# Antibody Fv variants against a carbohydrate kinase PfkB domain-containing protein

The target is a carbohydrate kinase PfkB domain-containing protein from *Oliverpabstia intestinalis*, possibly a single domain of it: MRLAAIGDNCVDFYEKQGWAYPGGNAVNVAAYGRQLGMDAAYLGWIGTDNFGDMMQEKLKEQDVETVRMQRKQGKTAITYIELLDGDRKFGEDFLNVLEGFQLSDGDLQYLAGFLNKALEGEPLKRCMEAGAKKAALTISHFGAW

Starting Fv, numbered sequentially along each chain: VH: QVQLQESGAELVRPGASVKLSCKASGYTFSYLNLNWVKQRPGQGLEWIGNIINIVDKINYNQKFKDKATLTVDKSSNTAYIQLSSPTSEDSAVYYCTRPPPEYYYWGQGTTLTVSA VL: DIQLTQSPALMSASPGEKVTMTCSASSSVGYPYWYQQKPRSSPKPWIYLRSKLASGVPARFSGSGSGTSYSLTISSMEAEDAATYYCQQVERLPYTFGGGTKLELK

Here is the predicted structure of the unmutated complex.
């Protein structure tokens, strides 16, 4: 079973603590798909910064295919998070390199090849269900996955 | 399992600079983020500072700003604390700690003894 | 700096007794981390994220609190619970610890 997630990524950054975790809806879906035993790929842009390095490393550790995760000159998308009285308060979002995101012909060829290898079930529905389970698990640690 | 391997116990004379190390392994995260904590014999815990490599930042507790220098070697995942002009008040156990995903992981501590 | 004041500094309890110790903050810091430390050992993570127990911590331990007042409770004292307990805040720099509560077996 194969899943391809496209576009949305950001680093969730707790500025006062210096904690950085991978995030973004598409990245989370790809990571959840791997946790469900699917083959998963992420297509999108990260910066040429330490946050981009962290994002790529974290996805590779989850065995998400990152062949189309491309480095663009600039900063990785970031969401600032503050702990306020023990609760998370989401601050500003900066898209940075993602402001210009679009799929190339190479991305589309990759998607066609990747998805054509396996025609199984409903990967998106399973990733949505994993998102619900992830909410329960996230209560026990920082970061989405 | 996360492991923090700290340098061994040190005995130094007053004024002799000393550098303690903390090597991290078992991380799923390649960039070092470590805290240093001091505990004098029979006393409580004091946060010295931290290294947050992903933004190239080092924070110091102002109390230790002129005593401690924190550095890091990213290629080996090793953090260092250097103590300038040690006195008997610097005799303590020095811990390194790694921040969550769940809670802080602590090293075993390095005992520094500054002889009279 | 955020001051954490732990009370009492020293206490004793017999096996089976309920034990409660407090950590008071000079301003709200969410829920502090709690550590258990025995002589000649490093502090061990004990309680985090409001009331979650670290791996291996017995179910008789619990954490609670709101505003600027937080507590660690042992529902029924056991001999192995004799230790010093510290609270820590990491919401604001510099990070700070409480002075500790030493719990002795009576």
């Amino acid at each position: 079973m194969r899943l391809a997630a496209i576009g949305d990524n950001c680093v969730d950054f707790y500025e006062k603590q210096g904690w950085a975790y991978p995030g973004g809806n598409a990245v989370n879906v790809a990571a959840y798909g791997r946790q469900l035993g699917m083959d998963a790929a992420y297509l999108g842009w990260i910066g040429t910064d330490n946050f981009g390095d962290m994002m790529q490393e974290k996805l590779k550790e989850q065995d998400v295919e990152t062949v189309r995760m491309q480095r663009k000159q600039g900063k990785t998308a970031i969401t600032y998070i503050e702990l306020l009285d023990g609760d998370r308060k989401f601050g500003e979002d900066f898209l940075n390199v993602l402001e210009g995101f679009q799929l190339s012909d190479g991305d589309l060829q990759y998607l066609a090849g990747f998805l054509n290898k396996a025609l199984e079930g409903e990967p998106l529905k399973r990733c949505m269900e994993a998102g619900a389970k992830k909410a329960a698990l996230t209560i026990s640690h920082f970061g989405a996955w | 399992q996360v492991q923090l391997q700290e340098s061994g116990a040190e005995l130094v004379r007053p004024g002799a600079s000393v550098k303690l190390s903390c090597k991290a392994s078992g991380y799923t995260f390649s960039y070092l983020n470590l805290n240093w904590v001091k505990q004098r014999p029979g006393q409580g815990l004091e946060w010295i500072g931290n290294i947050i490599n992903i933004v190239d930042k080092i924070n110091y507790n102002q109390k230790f700003k002129d005593k401690a220098t924190l550095t890091v070697d990213k290629s080996s995942n090793t953090a260092y604390i250097q103590l300038s002009s040690p006195t008997s008040e610097d005799s303590a156990v020095y811990y390194c700690t790694r921040p969550p995903p769940e809670y802080y992981y602590w090293g075993q501590g390095t005992t520094l003894t500054v002889s009279a | 700096d955020i001051q954490l004041t732990q009370s009492p500094a020293l206490m004793s309890a017999s096996p089976g007794e309920k034990v409660t110790m407090t950590c008071s903050a000079s301003s709200s810091v969410g829920y502090p981390y709690w550590y258990q430390q025995k002589p000649r050992s490093s502090p061990k993570p004990w309680i985090y994220l409001r009331s979650k127990l670290a791996s291996g911590v017995p179910a008789r331990f619990s954490g609670s609190g709101s505003g600027t007042s937080y507590s660690l409770t042992i529902s029924s004292m056991e001999a192995e619970d004799a230790a010093t307990y510290y609270c820590q805040q990491v919401e604001r720099l510099p990070y700070t610890f409480g002075g500790g509560t030493k719990l002795e077996l009576k």

All structures and all changes in binding described here come from prediction, not experiment.

## 1. Heavy-chain T28S/F29L with light-chain L93N

The predicted effect of heavy-chain T28S/F29L with light-chain L93N is negative. In CDR-H1, Thr28 grazes target Glu57 and Glu61, whereas Ser28 makes no steady contact; position 29 has none with either side chain. In CDR-L3, Asn93 loses the faint contact of Leu93 with target Lys16. Elsewhere, heavy-chain Tyr31 gains packing against target Glu57, and heavy-chain Pro100 stops packing against target Trp19. Several small losses may add up, but no edit is isolated.

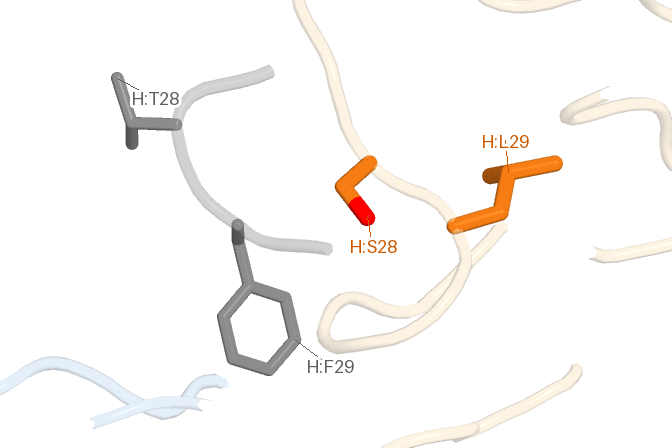
Heavy-chain T28S/F29L, with the old binder overlaid on the new pose, old side chains in gray and new ones in orange; target residues, blue in close-ups, are too distant to appear here. The close-ups each come from a single predicted structure, whose polar contacts are dashed; the discussion ignores those that don't recur across predictions.

## 2. Heavy-chain N33D/Y104E with light-chain G30N

Combining heavy-chain N33D/Y104E with light-chain G30N has a strongly negative predicted effect. In the template, heavy-chain Asn33 hydrogen-bonds to the backbone of target Gly18, heavy-chain Tyr104 packs against target Trp19, and light-chain Gly30 lies at the edge of target Asp85 and Gly86. The variant cannot be placed reliably on the target, so its contacts are unknown. Replacing an amide and an aromatic ring with carboxylates may be costly beside this uncharged stretch of strand.

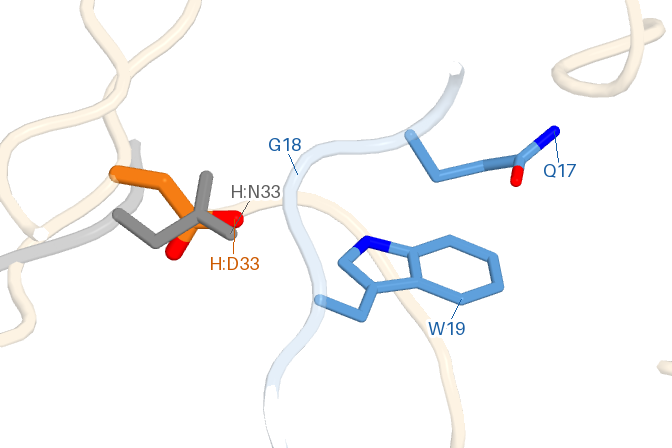
Heavy-chain N33D, with target Gln17, Gly18 and Trp19.

## 3. Heavy-chain S30R with light-chain L49G/L93T

For heavy-chain S30R with light-chain L49G/L93T, the predicted effect is negative. Heavy-chain Arg30 forms a salt bridge with target Glu57, which Ser30 only brushes. However, light-chain Gly49 loses the packing of Leu49 against target Phe142, and Thr93 has no steady contact with target Lys16. The pose shifts, and heavy-chain Pro100 no longer packs against target Trp19. The lost nonpolar contacts plausibly outweigh the new ion pair.

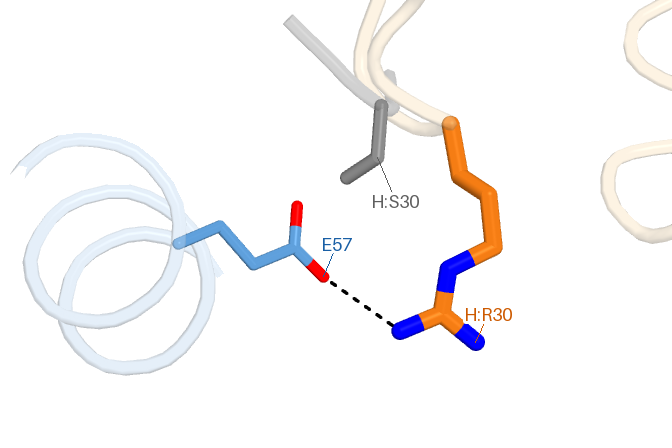
Heavy-chain S30R, with target Glu57.

## 4. Heavy-chain I54L

Heavy-chain I54L has essentially no predicted effect. Ile54, in CDR-H2, packs against target Ala20, Asn50, Phe51 and Met54, and its backbone hydrogen-bonds to Asn50. Leu54 retains only the packing against Asn50 and Phe51, which suggests that covering this part of the helix matters more than the exact branching of the side chain. The template keeps isoleucine.

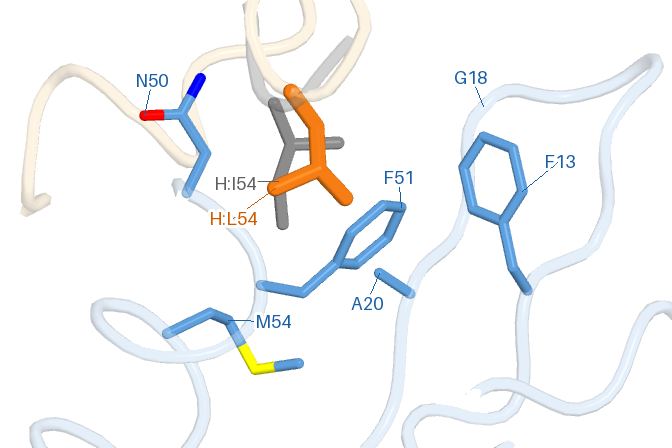
Heavy-chain I54L, with target residues including Ala20, Asn50, Phe51 and Met54.

## 5. Heavy-chain Y31H

With heavy-chain Y31H, predicted binding is about the same. Tyr31, in CDR-H1, has no steady target contact in the template, while the smaller His31 ring packs against target Met54. This added contact brings no evident benefit, and the edit is not kept.

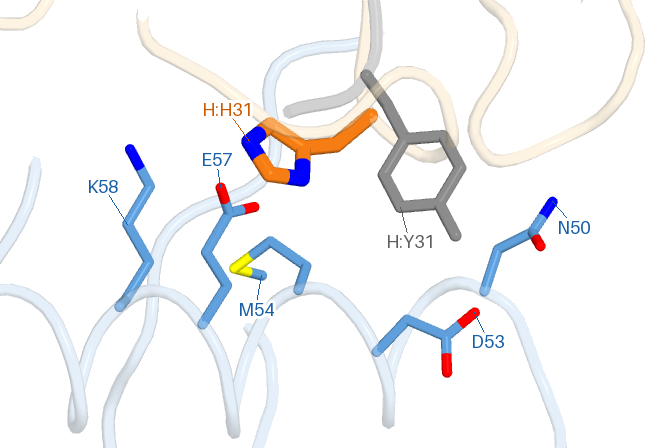
Heavy-chain Y31H, with target residues including Asp53, Met54 and Glu57.

## 6. Heavy-chain S30Y/P100V with light-chain E91W

The variant bearing heavy-chain S30Y/P100V and light-chain E91W has a negative predicted effect. Heavy-chain Tyr30 reaches much further than serine, packing against target Asn50, Asp53 and Met54 and hydrogen-bonding to Asp53. In CDR-H3, Pro100 packs against target Trp19 and Phe142 and makes a backbone hydrogen bond to Tyr21, whereas Val100 only skims Trp19.

Light-chain Glu91 packs against target Leu83 and Leu84 and hydrogen-bonds to the backbone of Asp85 and Gly86. Trp91 packs against Gln17 and Leu83 but loses those bonds, perhaps because an indole cannot replace a carboxylate as an acceptor for backbone NH groups. The individual contributions remain unresolved.

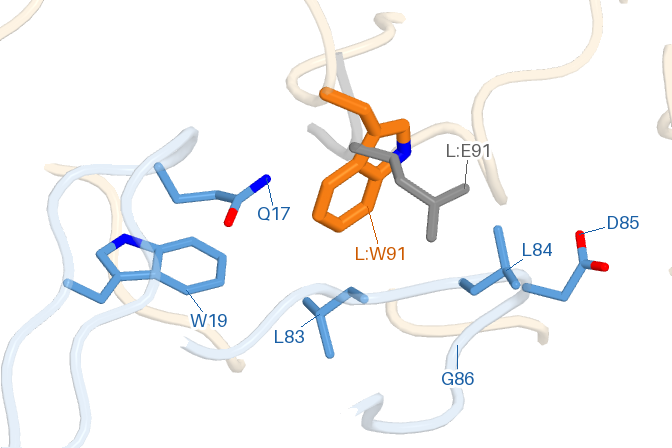
Light-chain E91W, with target Gln17, Trp19 and the Leu83–Gly86 segment.

## 7. Light-chain Y31F

The predicted effect of light-chain Y31F is neutral. Tyr31, in CDR-L1, makes no steady target contact, and Phe31 makes only a glancing one with target Gly86. The hydroxyl appears dispensable, and the template is unchanged.

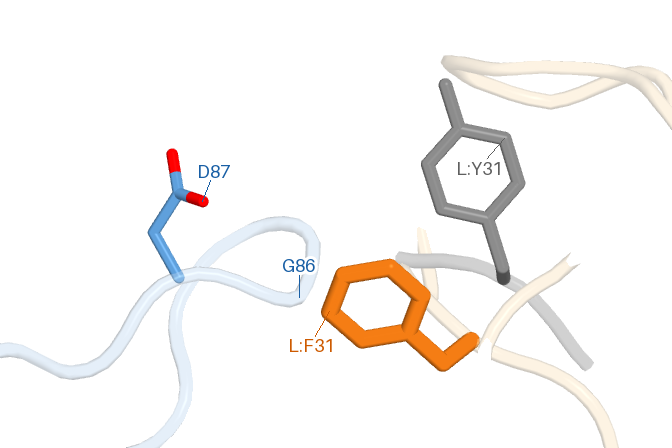
Light-chain Y31F, with target Gly86 and Asp87.

## 8. Heavy-chain I52L/E102K with light-chain L49V

Heavy-chain I52L/E102K together with light-chain L49V gives a large negative predicted effect. All the replaced residues pack against the target in the template: heavy-chain Ile52 against Gly18, heavy-chain Glu102 against His141, and light-chain Leu49 against Phe142. No dependable pose emerges for the variant. The charge reversal, the reshaped aliphatic side chains, or both could be responsible.

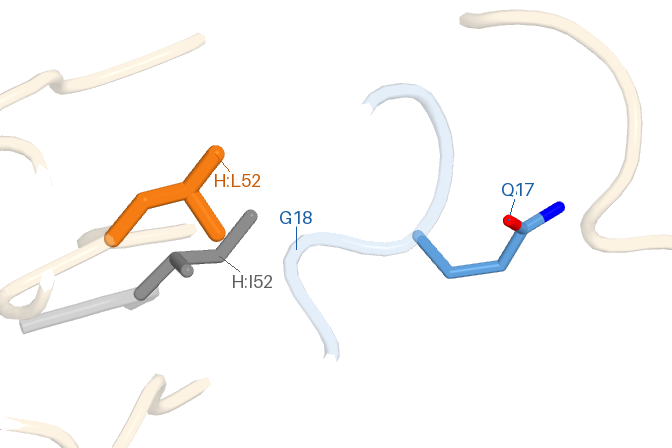
Heavy-chain I52L, with target Gln17 and Gly18.

## 9. Heavy-chain N53P

Heavy-chain N53P leaves predicted binding largely unchanged. Asn53, in CDR-H2, makes marginal contact with target Asn50, while Pro53 forms a backbone hydrogen bond to it. Heavy-chain Phe29 also gains packing against target Glu57. The loop seems to accommodate proline without a net gain, so the template retains asparagine.

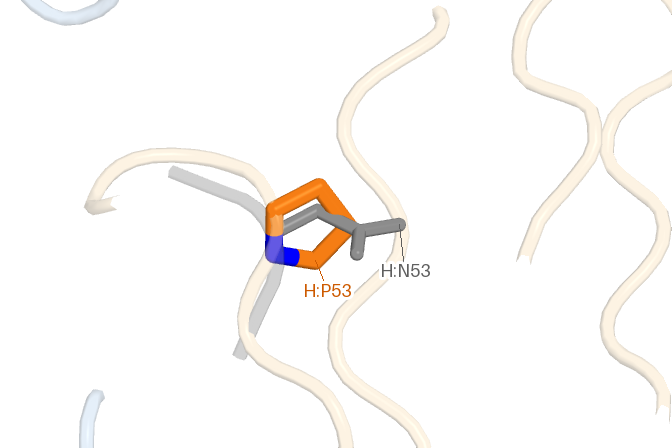
Heavy-chain N53P, with no target residue near enough to be drawn.

## 10. Light-chain Y95F

For light-chain Y95F, the predicted effect is positive. Tyr95, in CDR-L3, only grazes target Lys16 and Gln17, whereas Phe95 packs against Gln17. The heavy chain also engages further: Asn33 packs against target Gly18, Asn50 hydrogen-bonds to the backbone of target Lys16, and Ile52 packs against target Phe13. Heavy-chain Pro100 loses its backbone hydrogen bond to target Tyr21.

Removing the hydroxyl may spare the cost of burying a polar group and let the target's Lys16–Gly18 segment settle against both chains. This variant becomes the template.

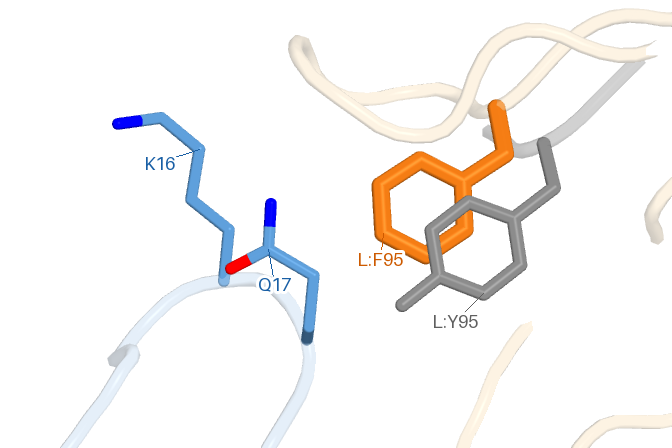
Light-chain Y95F, with target Lys16 and Gln17.

## 11. Heavy-chain T28N/P100G/Y103D

Heavy-chain T28N/P100G/Y103D has a positive predicted effect. Asn28 brushes target Glu57 just as Thr28 does, and neither Tyr103 nor Asp103 has a steady target contact. Gly100 keeps only a trace of the Pro100 packing against target Trp19.

The surrounding contacts reorganize. Heavy-chain Pro99 gains a backbone hydrogen bond to Trp19, and heavy-chain Pro101 and light-chain Leu49 now pack against it in place of heavy-chain Tyr104 and light-chain Val90. Heavy-chain Asn33 loses its hydrogen bond to the target Gly18 backbone. Glycine may free CDR-H3 to fit around the tryptophan differently, although no edit can be credited alone. All three edits enter the template.

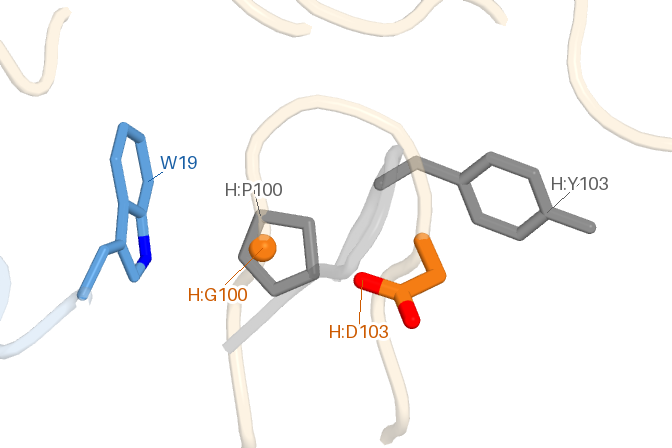
Heavy-chain P100G/Y103D, with target Trp19.

## 12. Heavy-chain N33P

Little predicted change follows from heavy-chain N33P. In the current template, Asn33 hydrogen-bonds to the backbone of target Gln17 and packs against Gly18. Pro33 gives up that bond but packs against Gln17, Gly18 and Trp19. Heavy-chain Tyr31 meanwhile trades a hydrogen bond to the target Met54 backbone for packing against Asp53. Broader packing apparently offsets the lost polar contacts, and Asn33 stays.

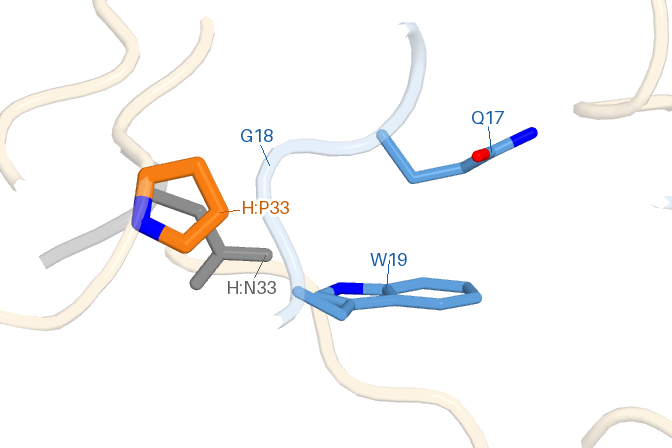
Heavy-chain N33P, with target Gln17, Gly18 and Trp19.

## 13. Heavy-chain I54L

On the current template, the predicted effect of heavy-chain I54L is neutral, as it is in variant 4. Both side chains pack against target Asn50 and Phe51, and the backbone hydrogen bond to Asn50 persists. Leucine loses the packing against target Phe13, seemingly at little cost. The edit is not adopted.

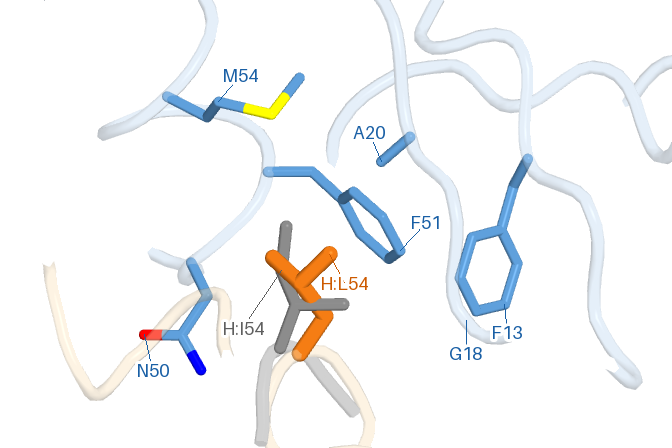
Heavy-chain I54L, with target residues including Phe13, Asn50 and Phe51.

## 14. Heavy-chain E102G

Heavy-chain E102G produces a negative predicted effect. Glu102 only lightly touches target His141 and Phe142 in this template, and Gly102 has no steady contact. Heavy-chain Asn33 regains its hydrogen bond to the target Gly18 backbone and heavy-chain Pro101 packs against target Tyr21, but light-chain Leu49 loses its packing against target Trp19. The faint direct contacts hardly explain the result; a second glycine may loosen CDR-H3 too much. The template keeps Glu102.

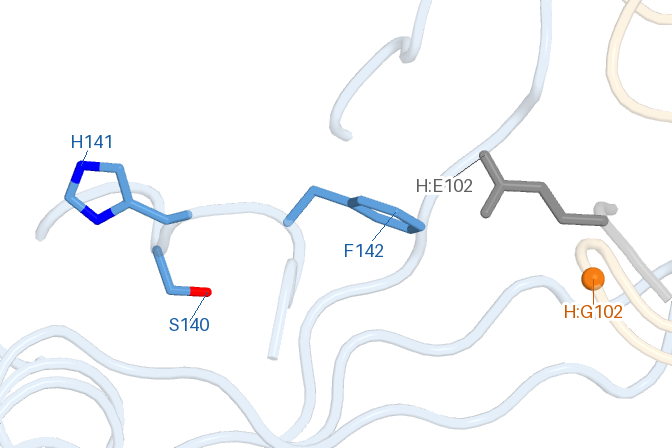
Heavy-chain E102G, with target Ser140, His141 and Phe142.

## Final design and target preferences

The best design is variant 11, which carries light-chain Y95F and heavy-chain T28N/P100G/Y103D. Its interface is modelled with confidence, and its predicted binding is far better than that of the starting Fv.

Final sequence: VH: QVQLQESGAELVRPGASVKLSCKASGYNFSYLNLNWVKQRPGQGLEWIGNIINIVDKINYNQKFKDKATLTVDKSSNTAYIQLSSPTSEDSAVYYCTRPGPEDYYWGQGTTLTVSA VL: DIQLTQSPALMSASPGEKVTMTCSASSSVGYPYWYQQKPRSSPKPWIYLRSKLASGVPARFSGSGSGTSYSLTISSMEAEDAATYYCQQVERLPFTFGGGTKLELK

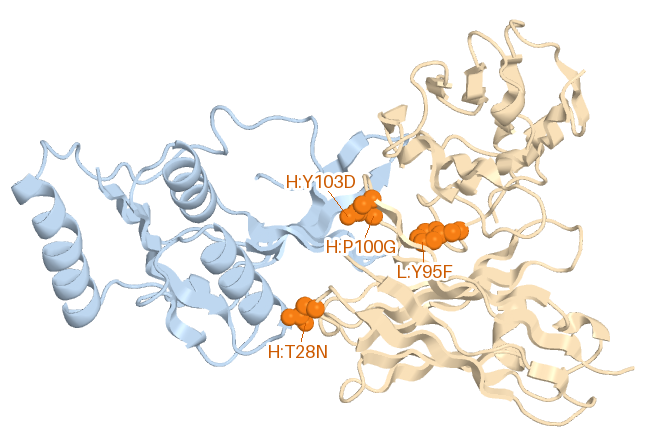
The final complex, with the target in pale blue, the binder in pale orange and side chains that differ from the start as orange spheres.

The predictions favor a close fit around the target's Lys16–Trp19 segment. Light-chain Phe95 packs against Lys16 and Gln17, where a nonpolar ring does better than tyrosine, and light-chain Leu93 also meets Lys16. Hydrogen bonds come from heavy-chain Asn50 to Lys16, from heavy-chain Asn33 and the light-chain Val90 backbone to Gln17, and from the heavy-chain Pro99 backbone to Trp19. Nonpolar heavy-chain Pro101 and light-chain Leu49 cover the tryptophan.

On one flank, target Phe13 and Phe51 are met by the aliphatic heavy-chain Ile52, Ile54 and Val55, with leucine tolerated at position 54, while heavy-chain Tyr31 reaches target Met54 and Glu57. On the other, light-chain Glu91 and Ser28 supply hydrogen bonds to the target's Leu84–Asp85 segment, and light-chain Arg50 joins heavy-chain Pro101 against target Phe142. Glu91 and Arg50 lie near the like charges of target Asp85 and Arg88, respectively, at an unknown cost.

The predictions disfavor glycine at heavy-chain position 102. On weaker evidence from combined edits, they also disfavor acidic residues at heavy-chain 33 and 104, lysine at heavy-chain 102, smaller side chains at light-chain 49, polar ones at light-chain 93 and tryptophan at light-chain 91. Extra contacts from CDR-H1 to the target's Asn50–Glu57 helix bring no predicted gain alone and do not rescue variants that lose contacts elsewhere.